Student: Here is the target, a HEPN domain-containing protein from Pseudonocardia: MRAHEEKRDRERRETRERIEAGAKALRKLGSARQFADNYREAYMLFCVAAVFDTLAGHTERVPSVMVSDALRACQYLLEPLPGDRRREAGRPAGVRPLDQS

And here is the starting nanobody: QVQLQESGGGLVQAGGSLRLSCAASGNISSDSIMGWYRQAPGKERELVASIIDDDNIYYADSVKGRFTISRDNAKNTVYLQMNSLKPEDTAVYYCAALPDVGAPPRYYFPDLEQYWGQGTQVTVSS

In silico complex, binder last:
Amino acid sequence: MRAHEEKRDRERRETRERIEAGAKALRKLGSARQFADNYREAYMLFCVAAVFDTLAGHTERVPSVMVSDALRACQYLLEPLPGDRRREAGRPAGVRPLDQS
Amino acid sequence: QVQLQESGGGLVQAGGSLRLSCAASGNISSDSIMGWYRQAPGKERELVASIIDDDNIYYADSVKGRFTISRDNAKNTVYLQMNSLKPEDTAVYYCAALPDVGAPPRYYFPDLEQYWGQGTQVTVSS
Repeated sequence: MRAHEEKRDRERRETRERIEAGAKALRKLGSARQFADNYREAYMLFCVAAVFDTLAGHTERVPSVMVSDALRACQYLLEPLPGDRRREAGRPAGVRPLDQS
Repeated sequence: QVQLQESGGGLVQAGGSLRLSCAASGNISSDSIMGWYRQAPGKERELVASIIDDDNIYYADSVKGRFTISRDNAKNTVYLQMNSLKPEDTAVYYCAALPDVGAPPRYYFPDLEQYWGQGTQVTVSS
């Protein structure tokens, strides 16, 4: 019983922290777009980051598919794609569009 | 307020190298974006390179492989190493910075201010 409660609390905290990290990555992308004079894309990214920050504080009060979809987006925001970055041998140095934009 | 001071411009022969520096003073974080624009006479300014950290670097296609941007957060300074310079690289180079305004920035549009240096001339002769 106590072990289940501690695991549930840790998983909830880890989920919130990961979504918050995703929001920070979205703000970095938005800043890069604004710096390059792409204001429409920048403002859209800042708004999506704000949605993620709000969701991070309410993960136990929303449908679970919203949380799982946000975590999937965070995977693409925070982690290299499987195999792509490790297997750039023989190709020009190409950053994923998400990493370059 | 952020103030930006460029240095390192000058006159160089084609194929040569220069290193630009931009020291930032004021309230700027390691999560800010800093970088370089350039403007040749009669042309619109263009983004040359920008950096947040080692995983968030951008180069214009015209300078890829020749220019390297780097950042020293302890000194709040960004550098542009310019190698294999060409006459078409001749321009005034401007340091720019967009401070990170923290999270969550719900209502900071358009309150994010981009700061600019005064510019340093780079001239590449044939």

Where do they meet?

Tutor: On a mostly helical patch of the target. Phe35 lies among Ser31, Ala32, Gln34 and Ala36, with Asp37 in an adjoining loop. Lys24, Arg27 and Lys28 form a basic stretch, while Tyr43, Phe46 and Cys47 offer a hydrophobic surface. Numbering is sequential along each chain, without an antibody scheme. All structures and outcomes here are computed, not measured in experiments.

Student: Binder Ile57, in CDR2, has no steady contact with the target. How does Ile57Tyr affect recognition?

Tutor: Predicted recognition looks essentially the same, so the starting sequence remains our working design. The tyrosine only grazes target Val95. The binder shifts, losing its salt bridges to target Lys24 and Lys28 but gaining a backbone hydrogen bond to Lys28 and packing on target Ala32. These changes may roughly cancel.

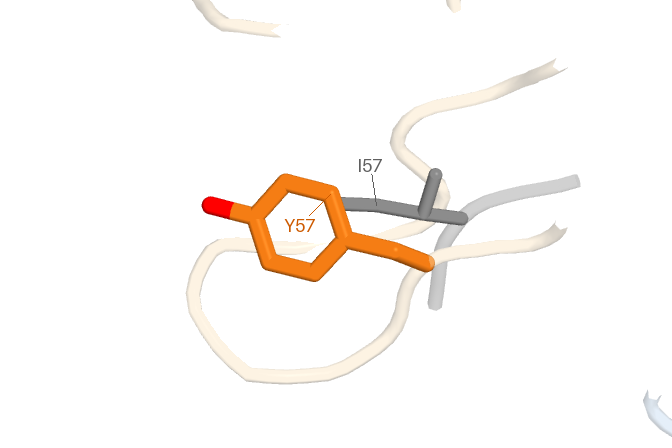
Ile57Tyr, with no target residue near enough to draw; close-ups show the old side chain in gray, the new in orange and target residues in blue. In every panel, a dashed line is a polar contact in that particular model; the discussion ignores those that don't recur across predictions.

Student: In CDR1, Asp31 forms a salt bridge with target Lys24, and Ile33 rests against target Ser31, Ala32 and Phe35. Which way does affinity move with Asp31Glu and Ile33Tyr?

Tutor: Sharply downward, in the prediction, and no reliable binding arrangement emerges. Glutamate keeps the charge but lengthens the reach, while tyrosine may crowd a snug spot. Either could be responsible.

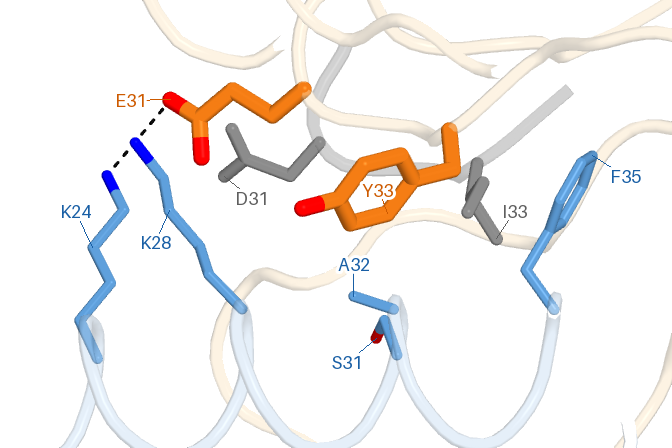
Asp31Glu and Ile33Tyr, with target Lys24, Lys28, Ser31, Ala32 and Phe35.

Student: In CDR3, Arg106 hydrogen-bonds to target Thr54, and Pro110 brushes target Tyr43. How does a variant with Arg106Gln and Pro110Asp compare with the working design?

Tutor: It probably underperforms, and its placement on the target is uncertain. Glutamine shortens a hydrogen-bonding side chain, and aspartate brings charge toward an aromatic surface, but their effects cannot be separated.

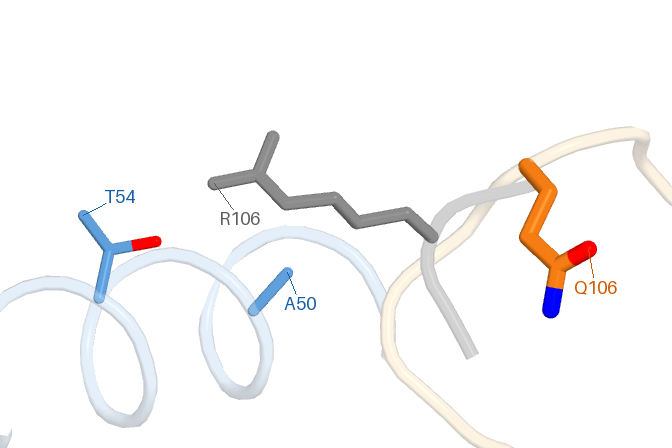
Arg106Gln, with the variant laid onto the earlier design's pose, beside target Ala50 and Thr54.

Student: Ile33 sits against target Ser31, Ala32 and Phe35, while Pro105 in CDR3 has no lasting contact. What do Ile33Asn and Pro105Trp do to recognition?

Tutor: Recognition is predicted to suffer, with no dependable pose. Polar asparagine may be a poor neighbour for target Phe35, or replacing proline with bulky tryptophan may disturb the loop.

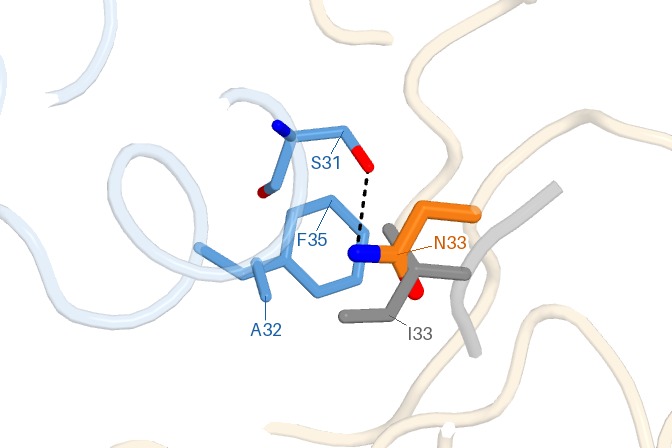
Ile33Asn, with target Ser31, Ala32 and Phe35.

Student: Gln114, in CDR3, leans on target Phe35. Where does affinity go with Gln114Lys?

Tutor: Predicted affinity goes upward, and this becomes the working design. Lysine still packs against Phe35, adds a hydrogen bond to its backbone and forms a salt bridge with target Asp37, which binder Arg45 gives up. Its long carbon chain and charged tip seem well suited to an aromatic ring beside an acid.

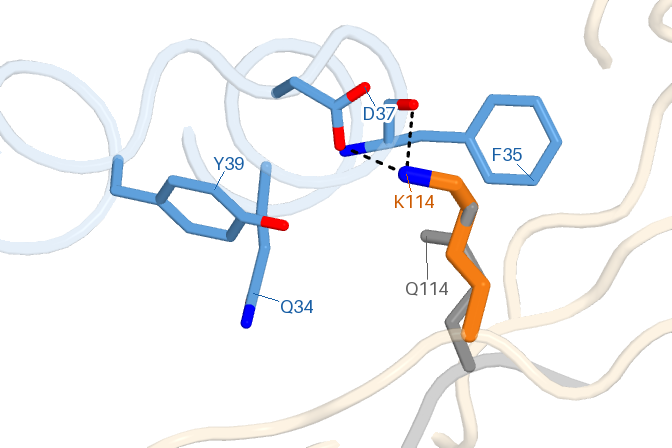
Gln114Lys, with target Gln34, Phe35, Asp37 and Tyr39.

Student: Binder Gly35, in CDR1, just reaches target Phe35, and Leu112 in CDR3 makes a backbone hydrogen bond to target Gln34. How would you rate Gly35Leu with Leu112Met?

Tutor: The pair probably falls far below the working design, and no convincing complex forms in the model. Leucine may occupy space that the target's ring needs, though the methionine could also contribute.

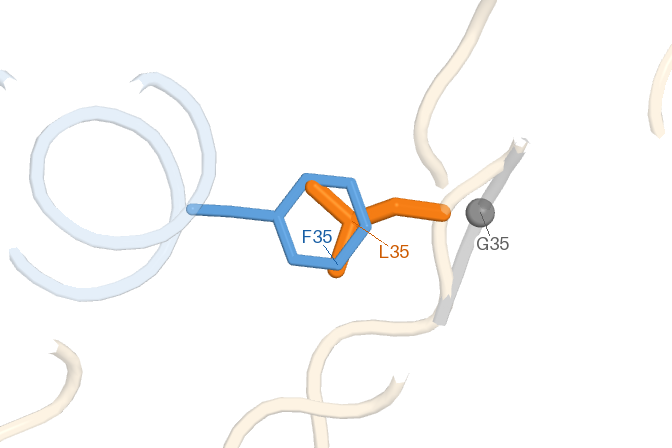
Gly35Leu, with the variant laid onto the earlier design's pose, beside target Phe35.

Student: Pro104, in CDR3, lightly touches target Arg27 and Phe46, and Lys114 engages target Phe35 and Asp37. How is recognition affected by Pro104Arg and Lys114Phe?

Tutor: It is expected to suffer. The pose moves and the arginine finds no stable partner. Phenylalanine still packs on target Phe35 but cannot supply lysine's hydrogen bond or salt bridge, which plausibly explains part of the loss.

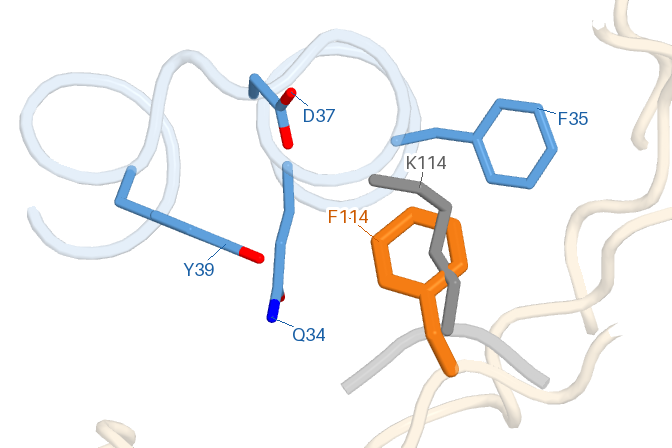
Lys114Phe, with target Gln34, Phe35, Asp37 and Tyr39.

Student: Ser50, in CDR2, also lies against target Phe35. Which direction does affinity take with Ser50Gly?

Tutor: It stays about put in the prediction, so we keep serine. Glycine only skims target Phe35 and Leu98. As the binder shifts, its Leu47 meets target Leu98 and its Tyr58 meets target Ala32, perhaps compensating for the missing side chain.

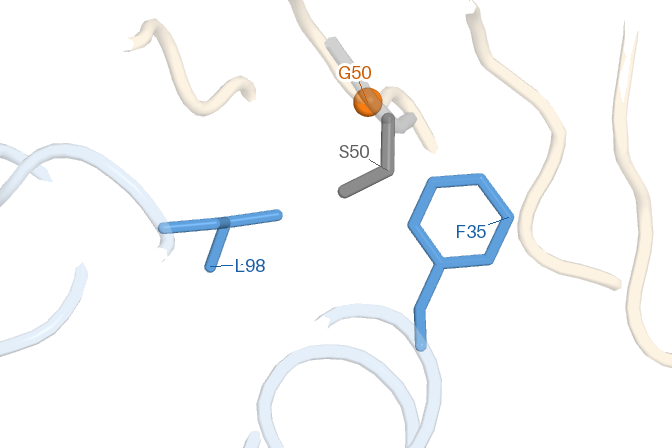
Ser50Gly, with target Phe35 and Leu98.

Student: Ile33 contacts target Ser31, Ala32 and Phe35, and in this working design Pro110 has a backbone hydrogen bond with target Tyr43. How do Ile33Val and Pro110Leu measure up?

Tutor: They probably outperform it, and both are carried forward. Valine retains the packing on Ser31 and Phe35, while leucine now packs against Tyr43. Binder Phe109 gains a backbone hydrogen bond to target Gln34 and packing on target Phe46. Hydrophobic side chains appear to suit both spots, though neither mutation can claim the gain alone.

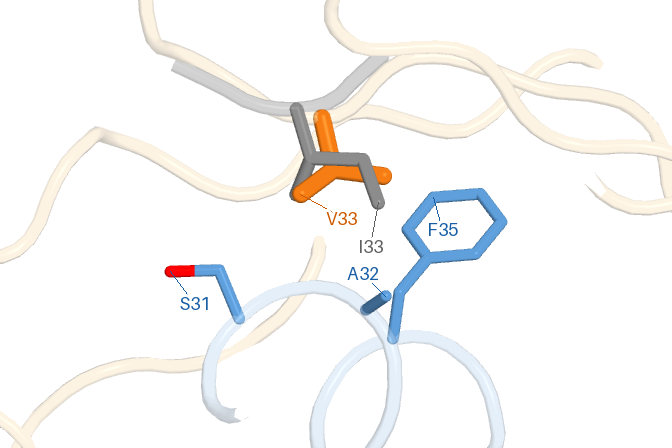
Ile33Val, with target Ser31, Ala32 and Phe35.

Student: Pro105 now nestles against target Arg27, Phe46 and Ala50. What does Pro105Tyr mean for recognition?

Tutor: Predicted recognition hardly changes, and proline stays. Tyrosine keeps only the Ala50 contact. In the shifted pose, binder Arg106 takes over Arg27 and Phe46 and hydrogen-bonds to target Gln34, while binder Val101 and Phe109 lose contacts. The loop seems to trade one comparable arrangement for another.

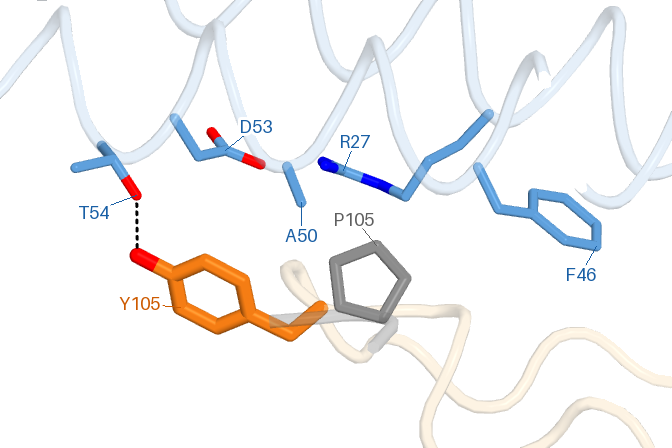
Pro105Tyr, with target Arg27, Phe46, Ala50, Asp53 and Thr54.

Student: Leu110 packs against target Tyr43, and Leu112 now only grazes target Gln34. Which way does affinity move with Leu110Thr and Leu112Tyr?

Tutor: Downward, according to the model. Threonine leaves Tyr43 and merely brushes Gln34. The pose shifts, and Tyr112 gains a backbone hydrogen bond to Gln34 while binder Phe109 loses its own. New packing on target Arg27 and Cys47 apparently fails to make up for the lost hydrophobic contacts with Tyr43 and with target Phe46.

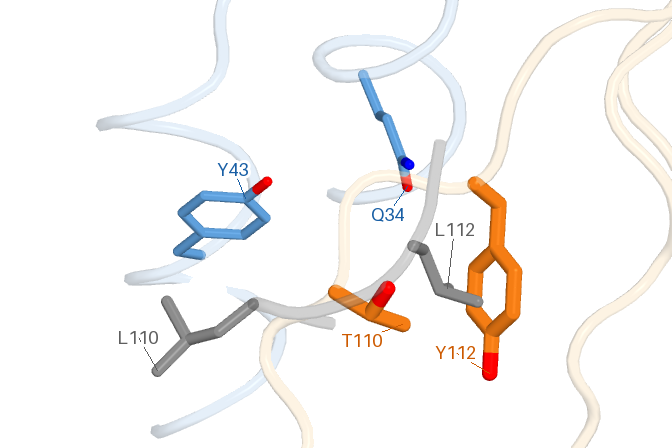
Leu110Thr and Leu112Tyr, with target Gln34 and Tyr43.

Student: Binder Gly35 is at the edge of target Phe35, and binder Leu98, in CDR3, presses on target Gln34 and Phe35. How do Gly35Ile and Leu98His compare with the working design?

Tutor: They probably do much worse, with no trustworthy pose. Both alter the surroundings of the same target ring, one adding bulk and the other polarity, so either could spoil the fit.

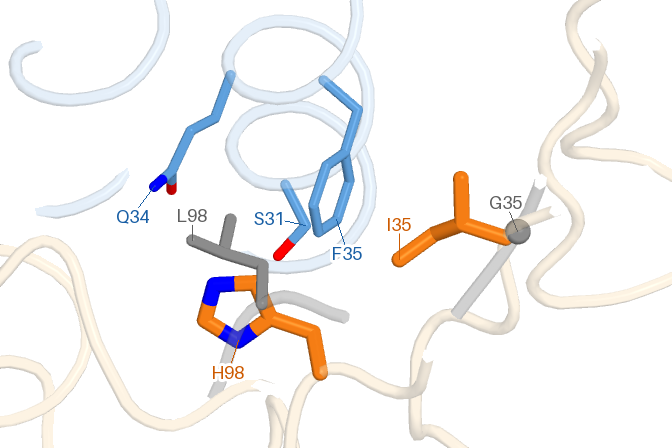
Gly35Ile and Leu98His, with target Ser31, Gln34 and Phe35.

Student: Ile52, in CDR2, lies along target Lys28, and Gly102 in CDR3 faintly contacts target Arg27. What happens to recognition with Ile52Phe and Gly102Arg?

Tutor: It is predicted to suffer badly. Both new residues keep similar contacts, but binder Asp31 loses its salt bridge to target Lys24. Extra positive charge near this basic stretch may be unwelcome, although the contacts hardly explain so large a drop.

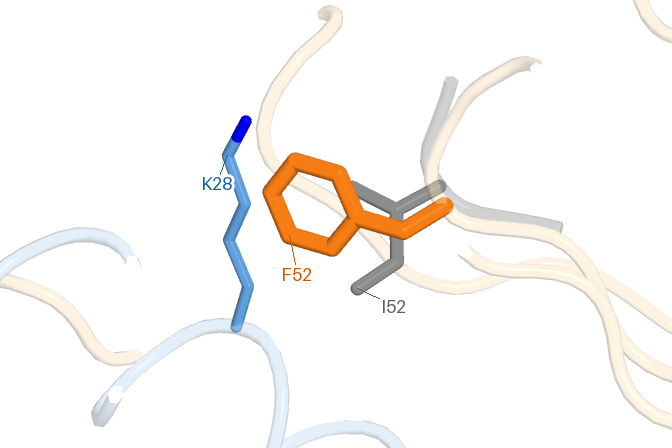
Ile52Phe, with target Lys28.

Student: Binder Leu98 covers target Gln34 and Phe35, and Lys114 holds target Phe35 and Asp37. Where does affinity go with Leu98Ala and Lys114Phe?

Tutor: Predicted affinity goes steeply downward. Alanine manages only a slight contact with target Ser31. Phenylalanine packs on Gln34 and Phe35, but lysine's polar bonds are gone. The binder shifts, gaining contacts around target Arg27, Lys28 and Ala32 and losing some with Tyr43 and Phe46. Weakening two of Phe35's partners at once is a likely cause.

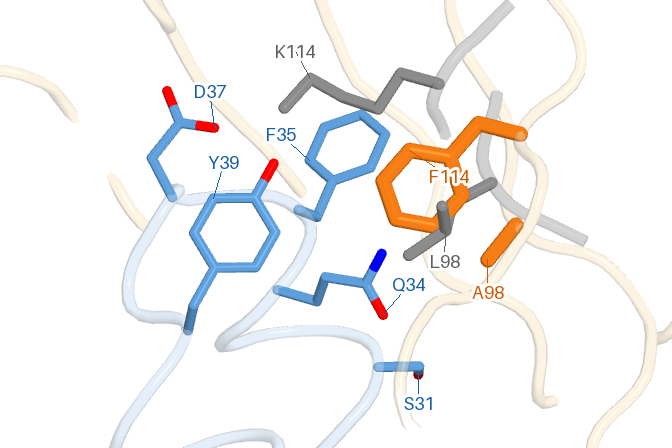
Leu98Ala and Lys114Phe, with target Ser31, Gln34, Phe35, Asp37 and Tyr39.

Student: In CDR3, Ala97 has only a glancing contact with target Phe35, as Gly102 does with target Arg27. How would you judge Ala97Leu with Gly102Asp?

Tutor: This variant probably outperforms the working design, and replaces it. Leucine still only grazes Phe35, and aspartate has no steady partner. The pose shifts: binder Arg106 packs on target Arg27 and Phe46 and hydrogen-bonds to target Gln34, while binder Val101 and Phe109 lose packing. Pro105Tyr produced a similar exchange without a gain, so the contacts leave this unexplained. Negative charge near the basic stretch might help.

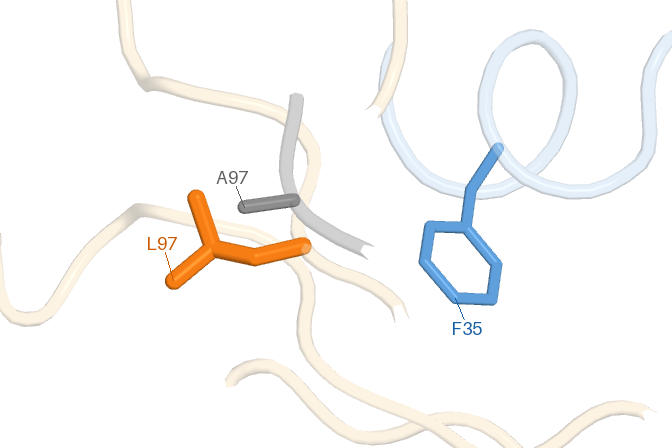
Ala97Leu, with target Phe35.

Student: Binder Gly35 still sits just within reach of target Phe35. How does Gly35Ala affect recognition?

Tutor: Predicted recognition suffers severely, and the model finds no credible pose. This mutation comes alone and adds only a methyl group. Together with the leucine and isoleucine variants, it suggests that glycine leaves essential room for the target's ring.

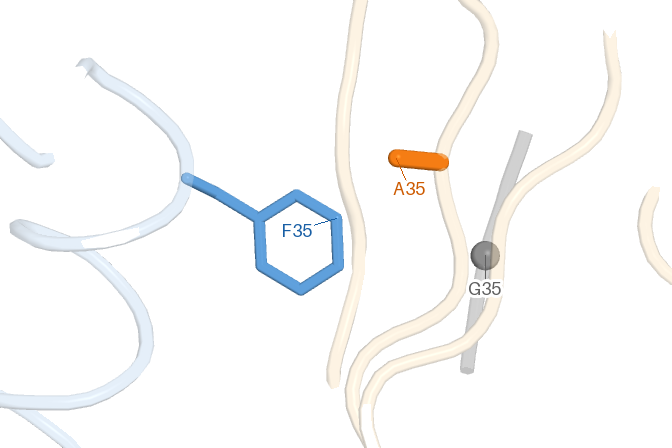
Gly35Ala, with target Phe35.

Student: Which design is best overall?

Tutor: The one carrying Ile33Val, Ala97Leu, Gly102Asp, Pro110Leu and Gln114Lys. It is predicted to be far better than the start, with a confidently modelled interface. Its sequence is: QVQLQESGGGLVQAGGSLRLSCAASGNISSDSVMGWYRQAPGKERELVASIIDDDNIYYADSVKGRFTISRDNAKNTVYLQMNSLKPEDTAVYYCALLPDVDAPPRYYFLDLEKYWGQGTQVTVSS

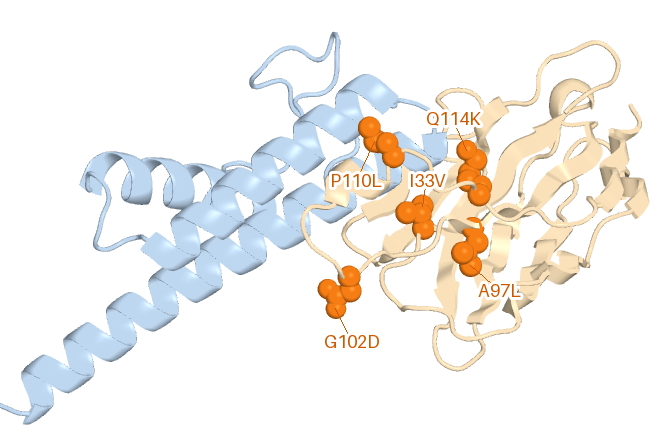
The final complex, with the target in pale blue, the binder in pale orange and side chains that differ from the start as orange spheres.

Student: So what does this target want from a binder?

Tutor: The predictions favor a close-fitting pocket for target Phe35, lined by binder Val33, Tyr37, Leu47, Ser50, Ala96 and Leu98, with glycine at binder position 35. They favor lysine at 114, reaching both the Phe35 backbone and target Asp37.

In the best model, binder Asp31 and Asp53 supply acids for target Lys24 and Lys28. Binder Tyr107 and Leu110 lay hydrophobic side chains over target Tyr43 and Phe46, while Arg106 and the backbone at 109 and 110 hydrogen-bond to target Gln34.

The clearest thing to avoid is a side chain at binder position 35. On the weaker evidence of paired mutations, the predictions also disfavor bulky or polar residues at 33, small or polar ones at 98 and 110, phenylalanine at 114, and added arginines facing the target's basic stretch.